# Side-chain swaps in a minibinder against CheW

The site on CheW, a chemotaxis protein from Spirochaetota, posed a problem of mixed chemistry: aliphatic side chains lay among acidic and basic ones and exposed backbone groups. A 64-residue, two-helix binder had to cover the nonpolar surface while accommodating its polar neighbors. All structures and outcomes came from computation, not experiment.

Target sequence: MDALNKYLFFSVSNDLYCIPIMIVREIIRYEKITPMRDADNYLKGVINLRGKIIPIIDMRLKFGIEAKEYDDRTVFIIVDINGDKEVYNVGIAVDSVSDVIDVNSNQIEKTPEVGFKLKTEYLKGIAKIKNQIAMIIDMNKIVKTEDIIELTN

Starting binder: QEEEEEEEEKEEFDRLQKQFQQFADEFEELKKENKGNKESKKKIEEMEEVFAAFLREMIRWLQQ

Predicted starting complex, target first:
């Protein structure tokens, strides 16, 4: 029952990514993050969003891309992550958000075996949009729900 | 006066975001009742269009 075809497109380090719009819950401008002690952890820290503690994933750290300090143009995309028994909210920090675009199944291809600078285990595939390629992220593979549960305890 | 305009713009964006969240909650309720028939499928597709409209508007606000 999957007729949904709309994706939110965003950029990290001049590369284009996308996720299905139906998992998106909120898009906000940068807010000060309460940092984690371990700077190498892809869970950069948390924000307090109207009383709810939301962990923030640093996409650069997760994908092994050069770190960049957040600025006032940084965007947090809050998404739903499916756990075993619950749905959790997680934010991803991205350089910019660009558009919502229709991506049909004939525009989606499997990731190549070689030539990608990202770990392909986090991708659902590649979206071909006109003359551009966007990496389709599987948000359920990016974060371990046990890491989220630790922060909420 | 400029501070008033900034405050009004932030309030409008917050209102838009609140409307989006209320709609997302409605979508989750619809998913629980989804029976996989043509009526449910059409309603889900219509909700995706509304989601897209909200997101496009929020993106416009963020790009200003």
């Amino acid at each position: 029952m999957d007729a949904l075809n709309k994706y939110l497109f965003f950029s990290v380090s001049n590369d284009l990514y996308c996720i299905p719009i139906m998992i998106v819950r909120e898009i906000i401008r940068y807010e000060k993050i309460t940092p984690m002690r371990d700077a190498d952890n892809y869970l950069k820290g948390v924000i307090n969003l109207r009383g709810k503690i939301i962990p923030i994933i640093d996409m650069r750290l997760k994908f092994g891309i050069e770190a960049k300090e957040y600025d006032d143009r940084t965007v947090f995309i809050i998404v739903d992550i499916n756990g075993d028994k619950e749905v959790y909210n997680v934010g991803i920090a991205v350089d910019s958000v660009s558009d919502v675009i229709d991506v049909n199944s004939n525009q989606i291809e499997k990731t190549p075996e070689v030539g990608f600078k990202l770990k392909t285990e986090y991708l659902k595939g590649i979206a071909k949009i006109k003359n551009q390629i966007a990496m389709i992220i599987d948000m359920n593979k990016i974060v371990k729900t046990e890491d989220i549960i630790e922060l909420t305890n | 006066q400029e501070e008033e305009e900034e405050e009004e713009e932030k309030e409008e964006f917050d209102r838009l975001q609140k409307q989006f969240q209320q709609f997302a909650d409605e979508f989750e309720e619809l998913k629980k009742e989804n029976k996989g028939n043509k009526e449910s499928k059409k309603k889900i597709e219509e909700m995706e269009e509304v989601f897209a409209a909200f997101l496009r508007e929020m993106i416009r606000w963020l790009q200003q």

Each step altered the working design, the best binder up to that point.

## 1. Q17→M, N34→A and A52→R

Binder Q17 lay against target E26, loop residue N34 grazed target M1, and A52 rested on target K6. The predicted effect on affinity was strongly detrimental. No reliable pose emerged, so new contacts could not be assigned. A bulky cation beside the target's lysine was a plausible difficulty, but was not tested alone.

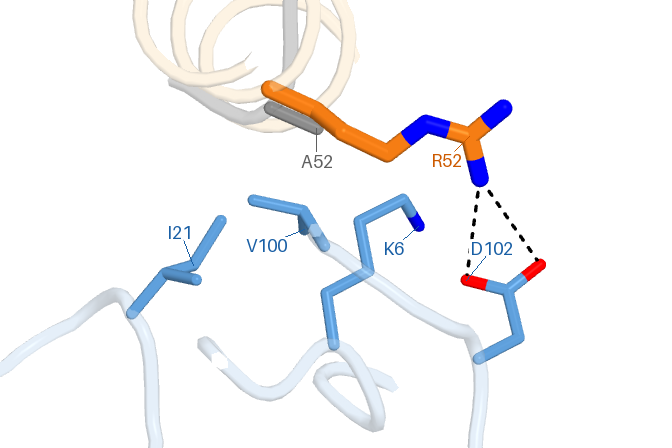
A52→R with target K6, I21, V100 and D102; the old side chain is gray, the new one orange and target residues blue. Here and below, any dashes link polar atoms that lie close in one sampled model; a bond that most other predictions lack is treated as absent in the text.

## 2. E48→D

Binder E48, in helix 2, contacted target L4, K6, I21 and M22 and hydrogen-bonded to the backbone of N5 and K6. The computed verdict was reduced binding. Aspartate formed a salt bridge with target K6 but lost the backbone bonds and the contacts with I21 and M22. It probably kept the cost of partly burying a charge without the reach to compensate.

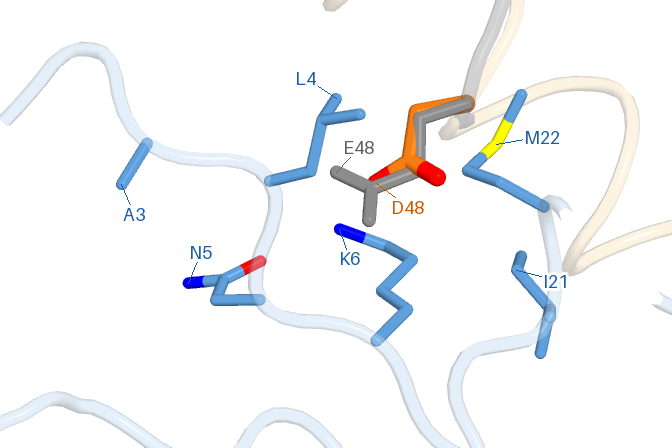
E48→D with target L4, N5, K6, I21 and M22.

## 3. E28→D, I44→F and W61→F

Binder E28 formed a salt bridge with target R25 near the like-charged D80, I44 touched target L4, and W61 made a backbone hydrogen bond to target R29. Judged against the working design, the swaps conferred improved predicted binding, and were kept. D28 and F61 preserved the earlier interactions, while F44 and binder F27 now met target M1. Better nonpolar coverage of the target's N-terminus may have helped, though no single swap could be credited.

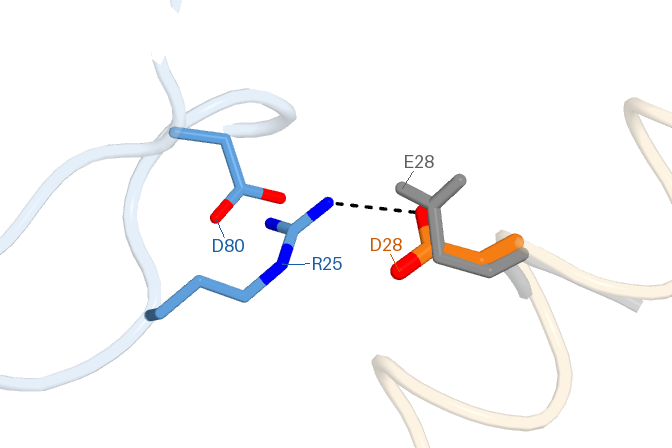
E28→D with target R25 and D80.

## 4. L30→A and F51→V

Binder L30 had no consistent target partner, while F51 lay against target I21 and M22. So edited, the binder was expected to bind more strongly, and both swaps were carried forward. A30 stayed out of contact and V51 touched M22 of the target. Binder Q21 gained a hydrogen bond to the backbone of target R25, and binder D25 a salt bridge with its side chain. Removing bulk may have let the helices seat better.

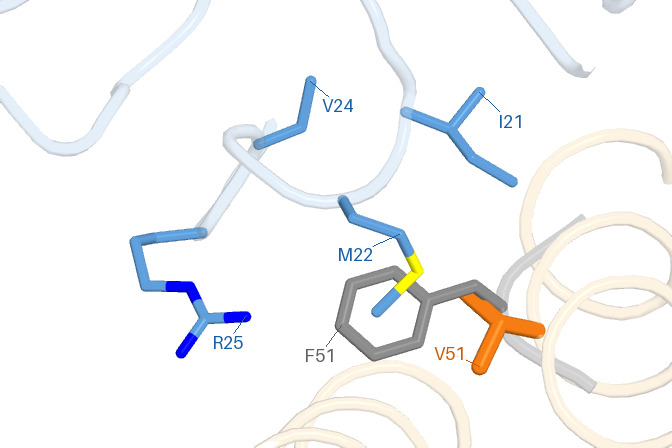
F51→V with target I21, M22, V24 and R25.

## 5. I59→T

Binder I59, in helix 2, contacted the target's strand residues L8, V97 and D99. The modelled effect on affinity was severely detrimental. Of these partners, threonine retained only V97. Although branched like isoleucine, it is shorter and carries a hydroxyl, so it probably left this largely nonpolar patch poorly filled.

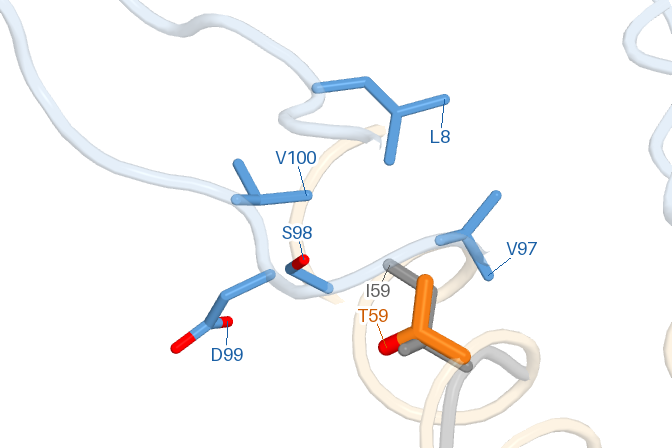
I59→T with target L8, V97, S98 and D99.

## 6. F20→D

Binder F20, in helix 1, covered target V24 and R25. The predicted verdict was greatly reduced binding. Aspartate hardly reached either residue, and the bonds from binder Q21 and D25 to target R25 disappeared. A nearby arginine did not make this a good place for an acid; the ring had probably supplied necessary nonpolar surface.

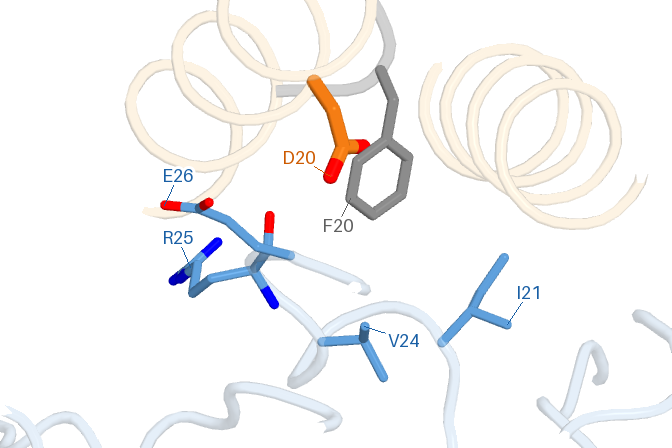
F20→D with target V24, R25 and E26.

## 7. E48→G

Binder E48 still contacted target L4, K6 and I21 and bonded to the backbone of N5 and K6. Relative to the working design, the swap conferred improved computed binding, and was adopted. Glycine only brushed the target, but binder F27 gained target A3 and I21 while leaving L4, and binder K31 reached target M22. Unlike aspartate, glycine removed the charge entirely and freed space, which apparently outweighed the lost hydrogen bonds.

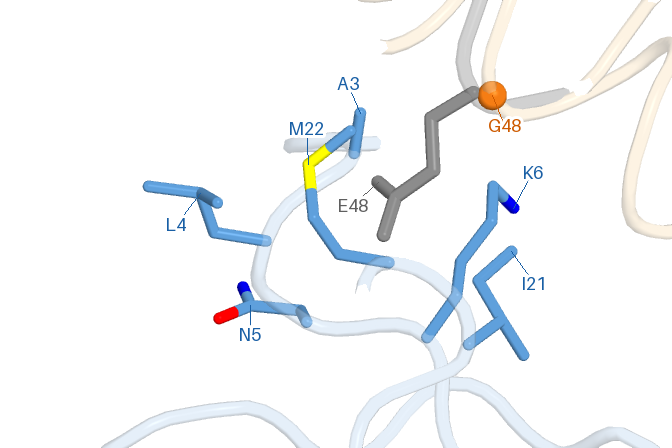
E48→G with target A3, L4, N5, K6 and I21.

## 8. Q21→D, A24→S and M58→K

Binder Q21 hydrogen-bonded to target E26 and the backbone of R25. Binder A24 only skimmed target V24 and R25, as M58 did target I27. With these swaps, the binder was predicted to bind far less strongly. S24 bonded to target R25 and K58 stayed marginal, while D21 lost the glutamine's bonds and sat near the like-charged target E26. That repulsion was a likely, but not isolated, contributor.

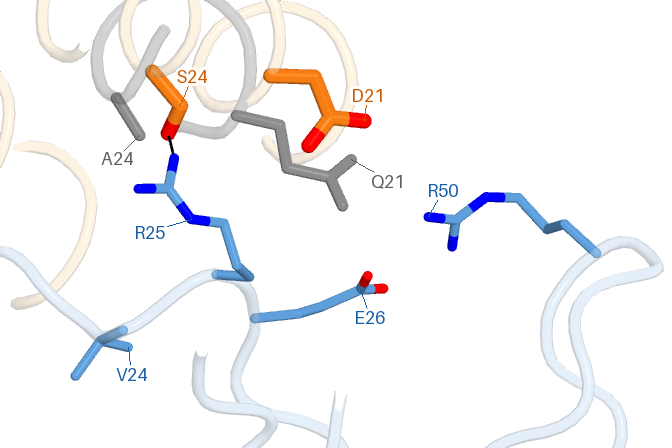
Q21→D and A24→S with target V24, R25, E26 and R50.

## 9. V51→F and Q63→K

Binder V51 touched target I21, and Q63 hydrogen-bonded to the backbone of target V97 and S98. The expected effect on affinity was strongly detrimental. F51 added contact with target V24, but binder F27 lost target A3 and I21, and K63 kept its bond to S98 but not V97. Either crowding by the ring or the missing bond could have contributed.

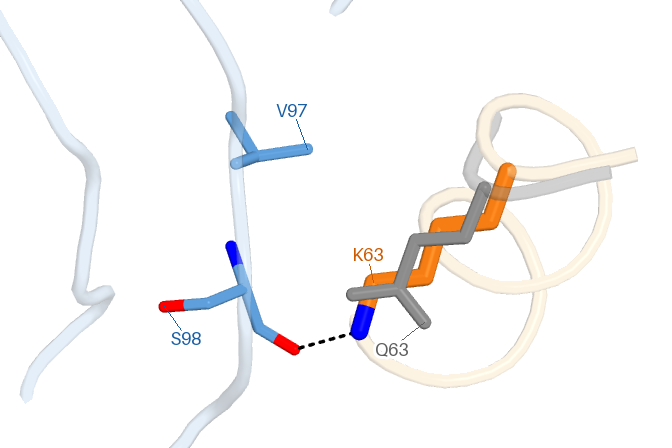
Q63→K with target V97 and S98.

## 10. F27→L and K41→R

Binder F27 spanned target A3, I21 and M22, whereas K41 made no lasting contact. The modelled verdict was much weaker binding. L27 reached only target M22, and R41 remained unengaged. The smaller leucine's failure to span the patch was the likelier cause.

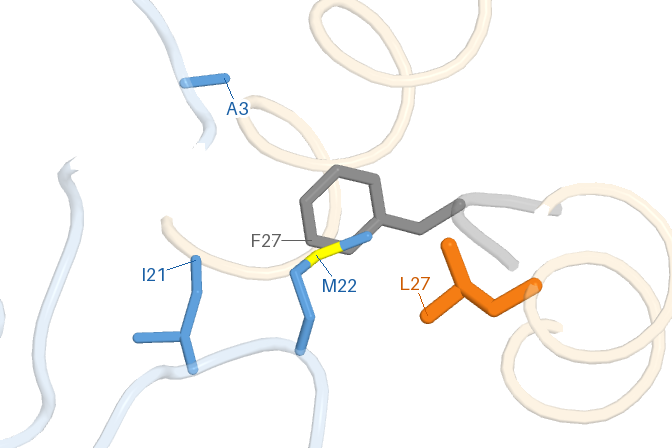
F27→L with target A3, I21 and M22.

## 11. F20→I and E45→M

Binder F20 lay over target V24 and R25, and E45 was in faint contact with target M1, D2 and A3. Against the working design, the pair conferred sharply diminished predicted binding. The pose shifted: I20 moved to target L4 and M22, M45 met L4, and binder Q17 and Q21 lost target E26. Nonpolar character alone may not have replaced the flat ring, although methionine could also have driven the shift.

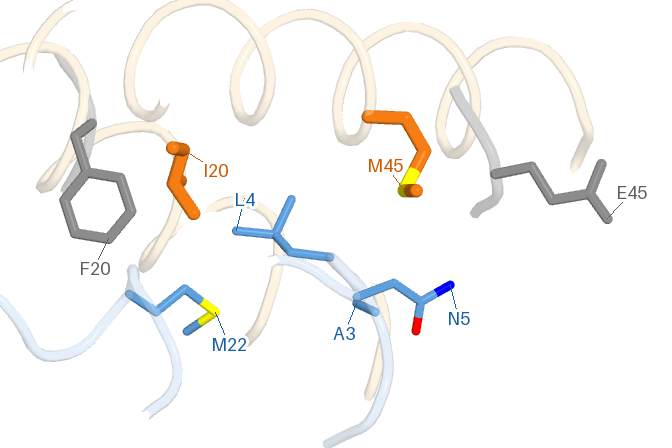
F20→I and E45→M with target A3, L4, N5 and M22, the old binder laid onto the new pose.

## 12. D14→A

Binder D14, in helix 1, had no stable contact with the target. Carrying alanine there, the binder was expected to bind less strongly. A14 was equally remote, and distant contacts rearranged, with binder L62 exchanging target V97 for I27. The contacts did not explain the loss.

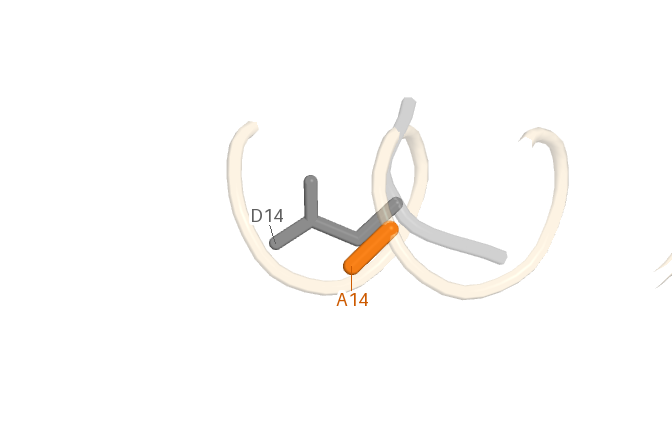
D14→A, with no target residue close enough to be drawn.

## 13. D14→A, Q21→D and F27→L

Binder D14 lay away from the target, Q21 bonded to target R25 and E26, and F27 covered target A3, I21 and M22. The computed effect on affinity was heavily detrimental. Neither A14 nor D21 held a target contact, and L27 again kept only M22. The loss exceeded that from D14→A alone, implicating one or both of the other swaps.

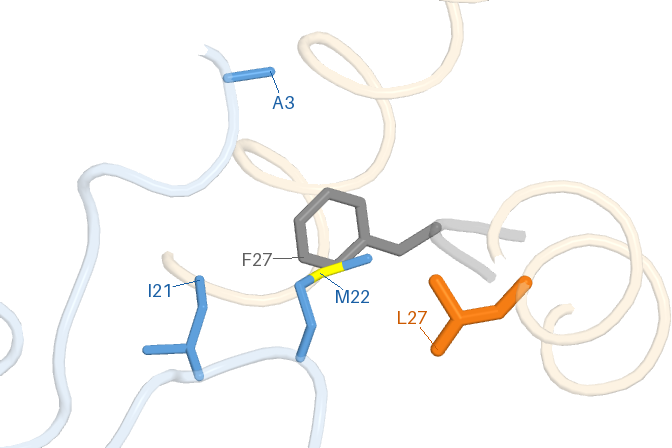
F27→L with target A3, I21 and M22.

## 14. N37→S and K41→R

Neither binder N37, in the loop, nor K41, in helix 2, engaged the target consistently. The predicted verdict was essentially unchanged binding, and the swaps were not kept. S37 and R41 also found no partner, as suited conservative changes outside the interface. This pointed further to F27→L as the cause in step 10.

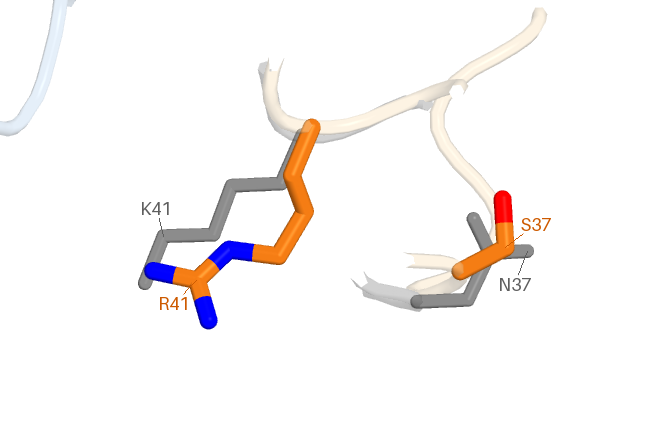
N37→S and K41→R, with no target residue close enough to be drawn.

## 15. V51→F

Binder V51 sat against target I21. Compared with the working design, the swap conferred greatly diminished modelled binding. Phenylalanine still touched that isoleucine, but binder F27 moved from target A3 and I21 to L4, and binder L62 lost target V97. The ring probably crowded F27 off its patch. This swap alone could account for step 9, leaving Q63→K unresolved.

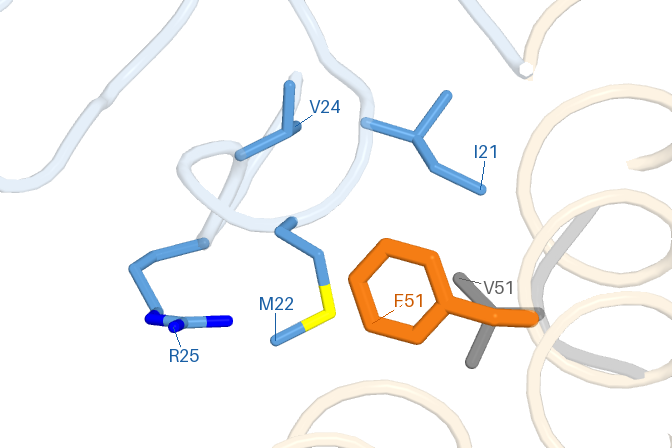
V51→F with target I21, M22, V24 and R25.

## 16. Q21→D, F27→L and K41→R

Binder Q21 bonded to target R25 and E26, F27 rested on target A3, I21 and M22, and K41 was unengaged. Thus altered, the binder was predicted to bind much less strongly. D21 formed a salt bridge with target R50 but remained near E26, L27 held only target M22, and R41 touched target A3. The new ion pair apparently could not offset the lost hydrogen bonds and aromatic coverage.

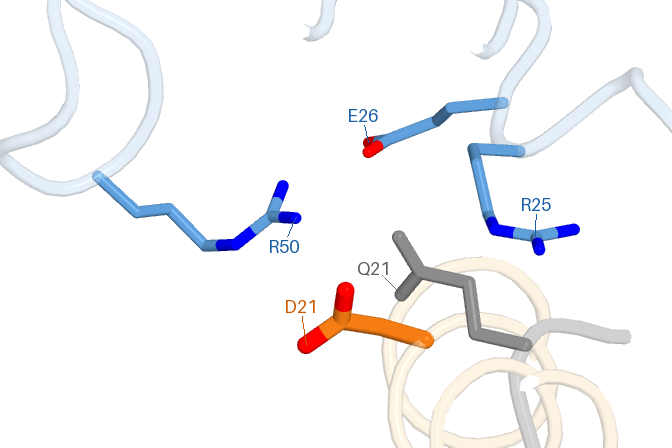
Q21→D with target R25, E26 and R50.

## The final design and what the site favored

The best design came from step 7 and carried E28→D, L30→A, I44→F, E48→G, F51→V and W61→F. Its interface was modelled with confidence, and its predicted binding was far better than the starting binder's.

Final binder: QEEEEEEEEKEEFDRLQKQFQQFADEFDEAKKENKGNKESKKKFEEMGEVVAAFLREMIRFLQQ

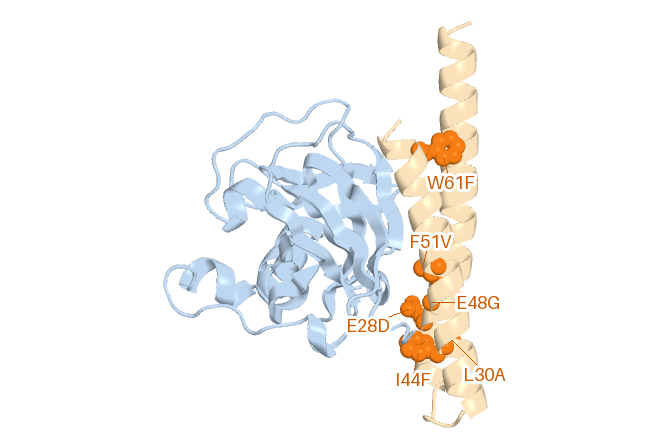
The final complex, with the target pale blue, the binder pale orange and side chains that differ from the start as orange spheres.

The predictions favored a nonpolar core: aromatic rings at binder position 20, over target V24 and R25, and position 27, over target A3, I21 and M22, with isoleucine at 59 against target L8 and V97. Binder F44, L55 and L62 extended this surface, though their separate contributions were untested. Small residues, glycine at 48 and valine at 51, appeared to give F27 room.

Among polar contacts, the predictions favored a neutral hydrogen-bonding amide at binder position 21, beside target R25 and E26, although that position was never changed alone. The final model also paired binder D28, E49 and R56 with target R25, K6 and D99, respectively, and bonded binder Q17 and Q63 to the target's backbone.

The predictions disfavored acids at binder positions 20 and 48 and probably 21, threonine at 59, a ring at 51, alanine at 14, and probably leucine at 27. New salt bridges did not make up for a poorer fit.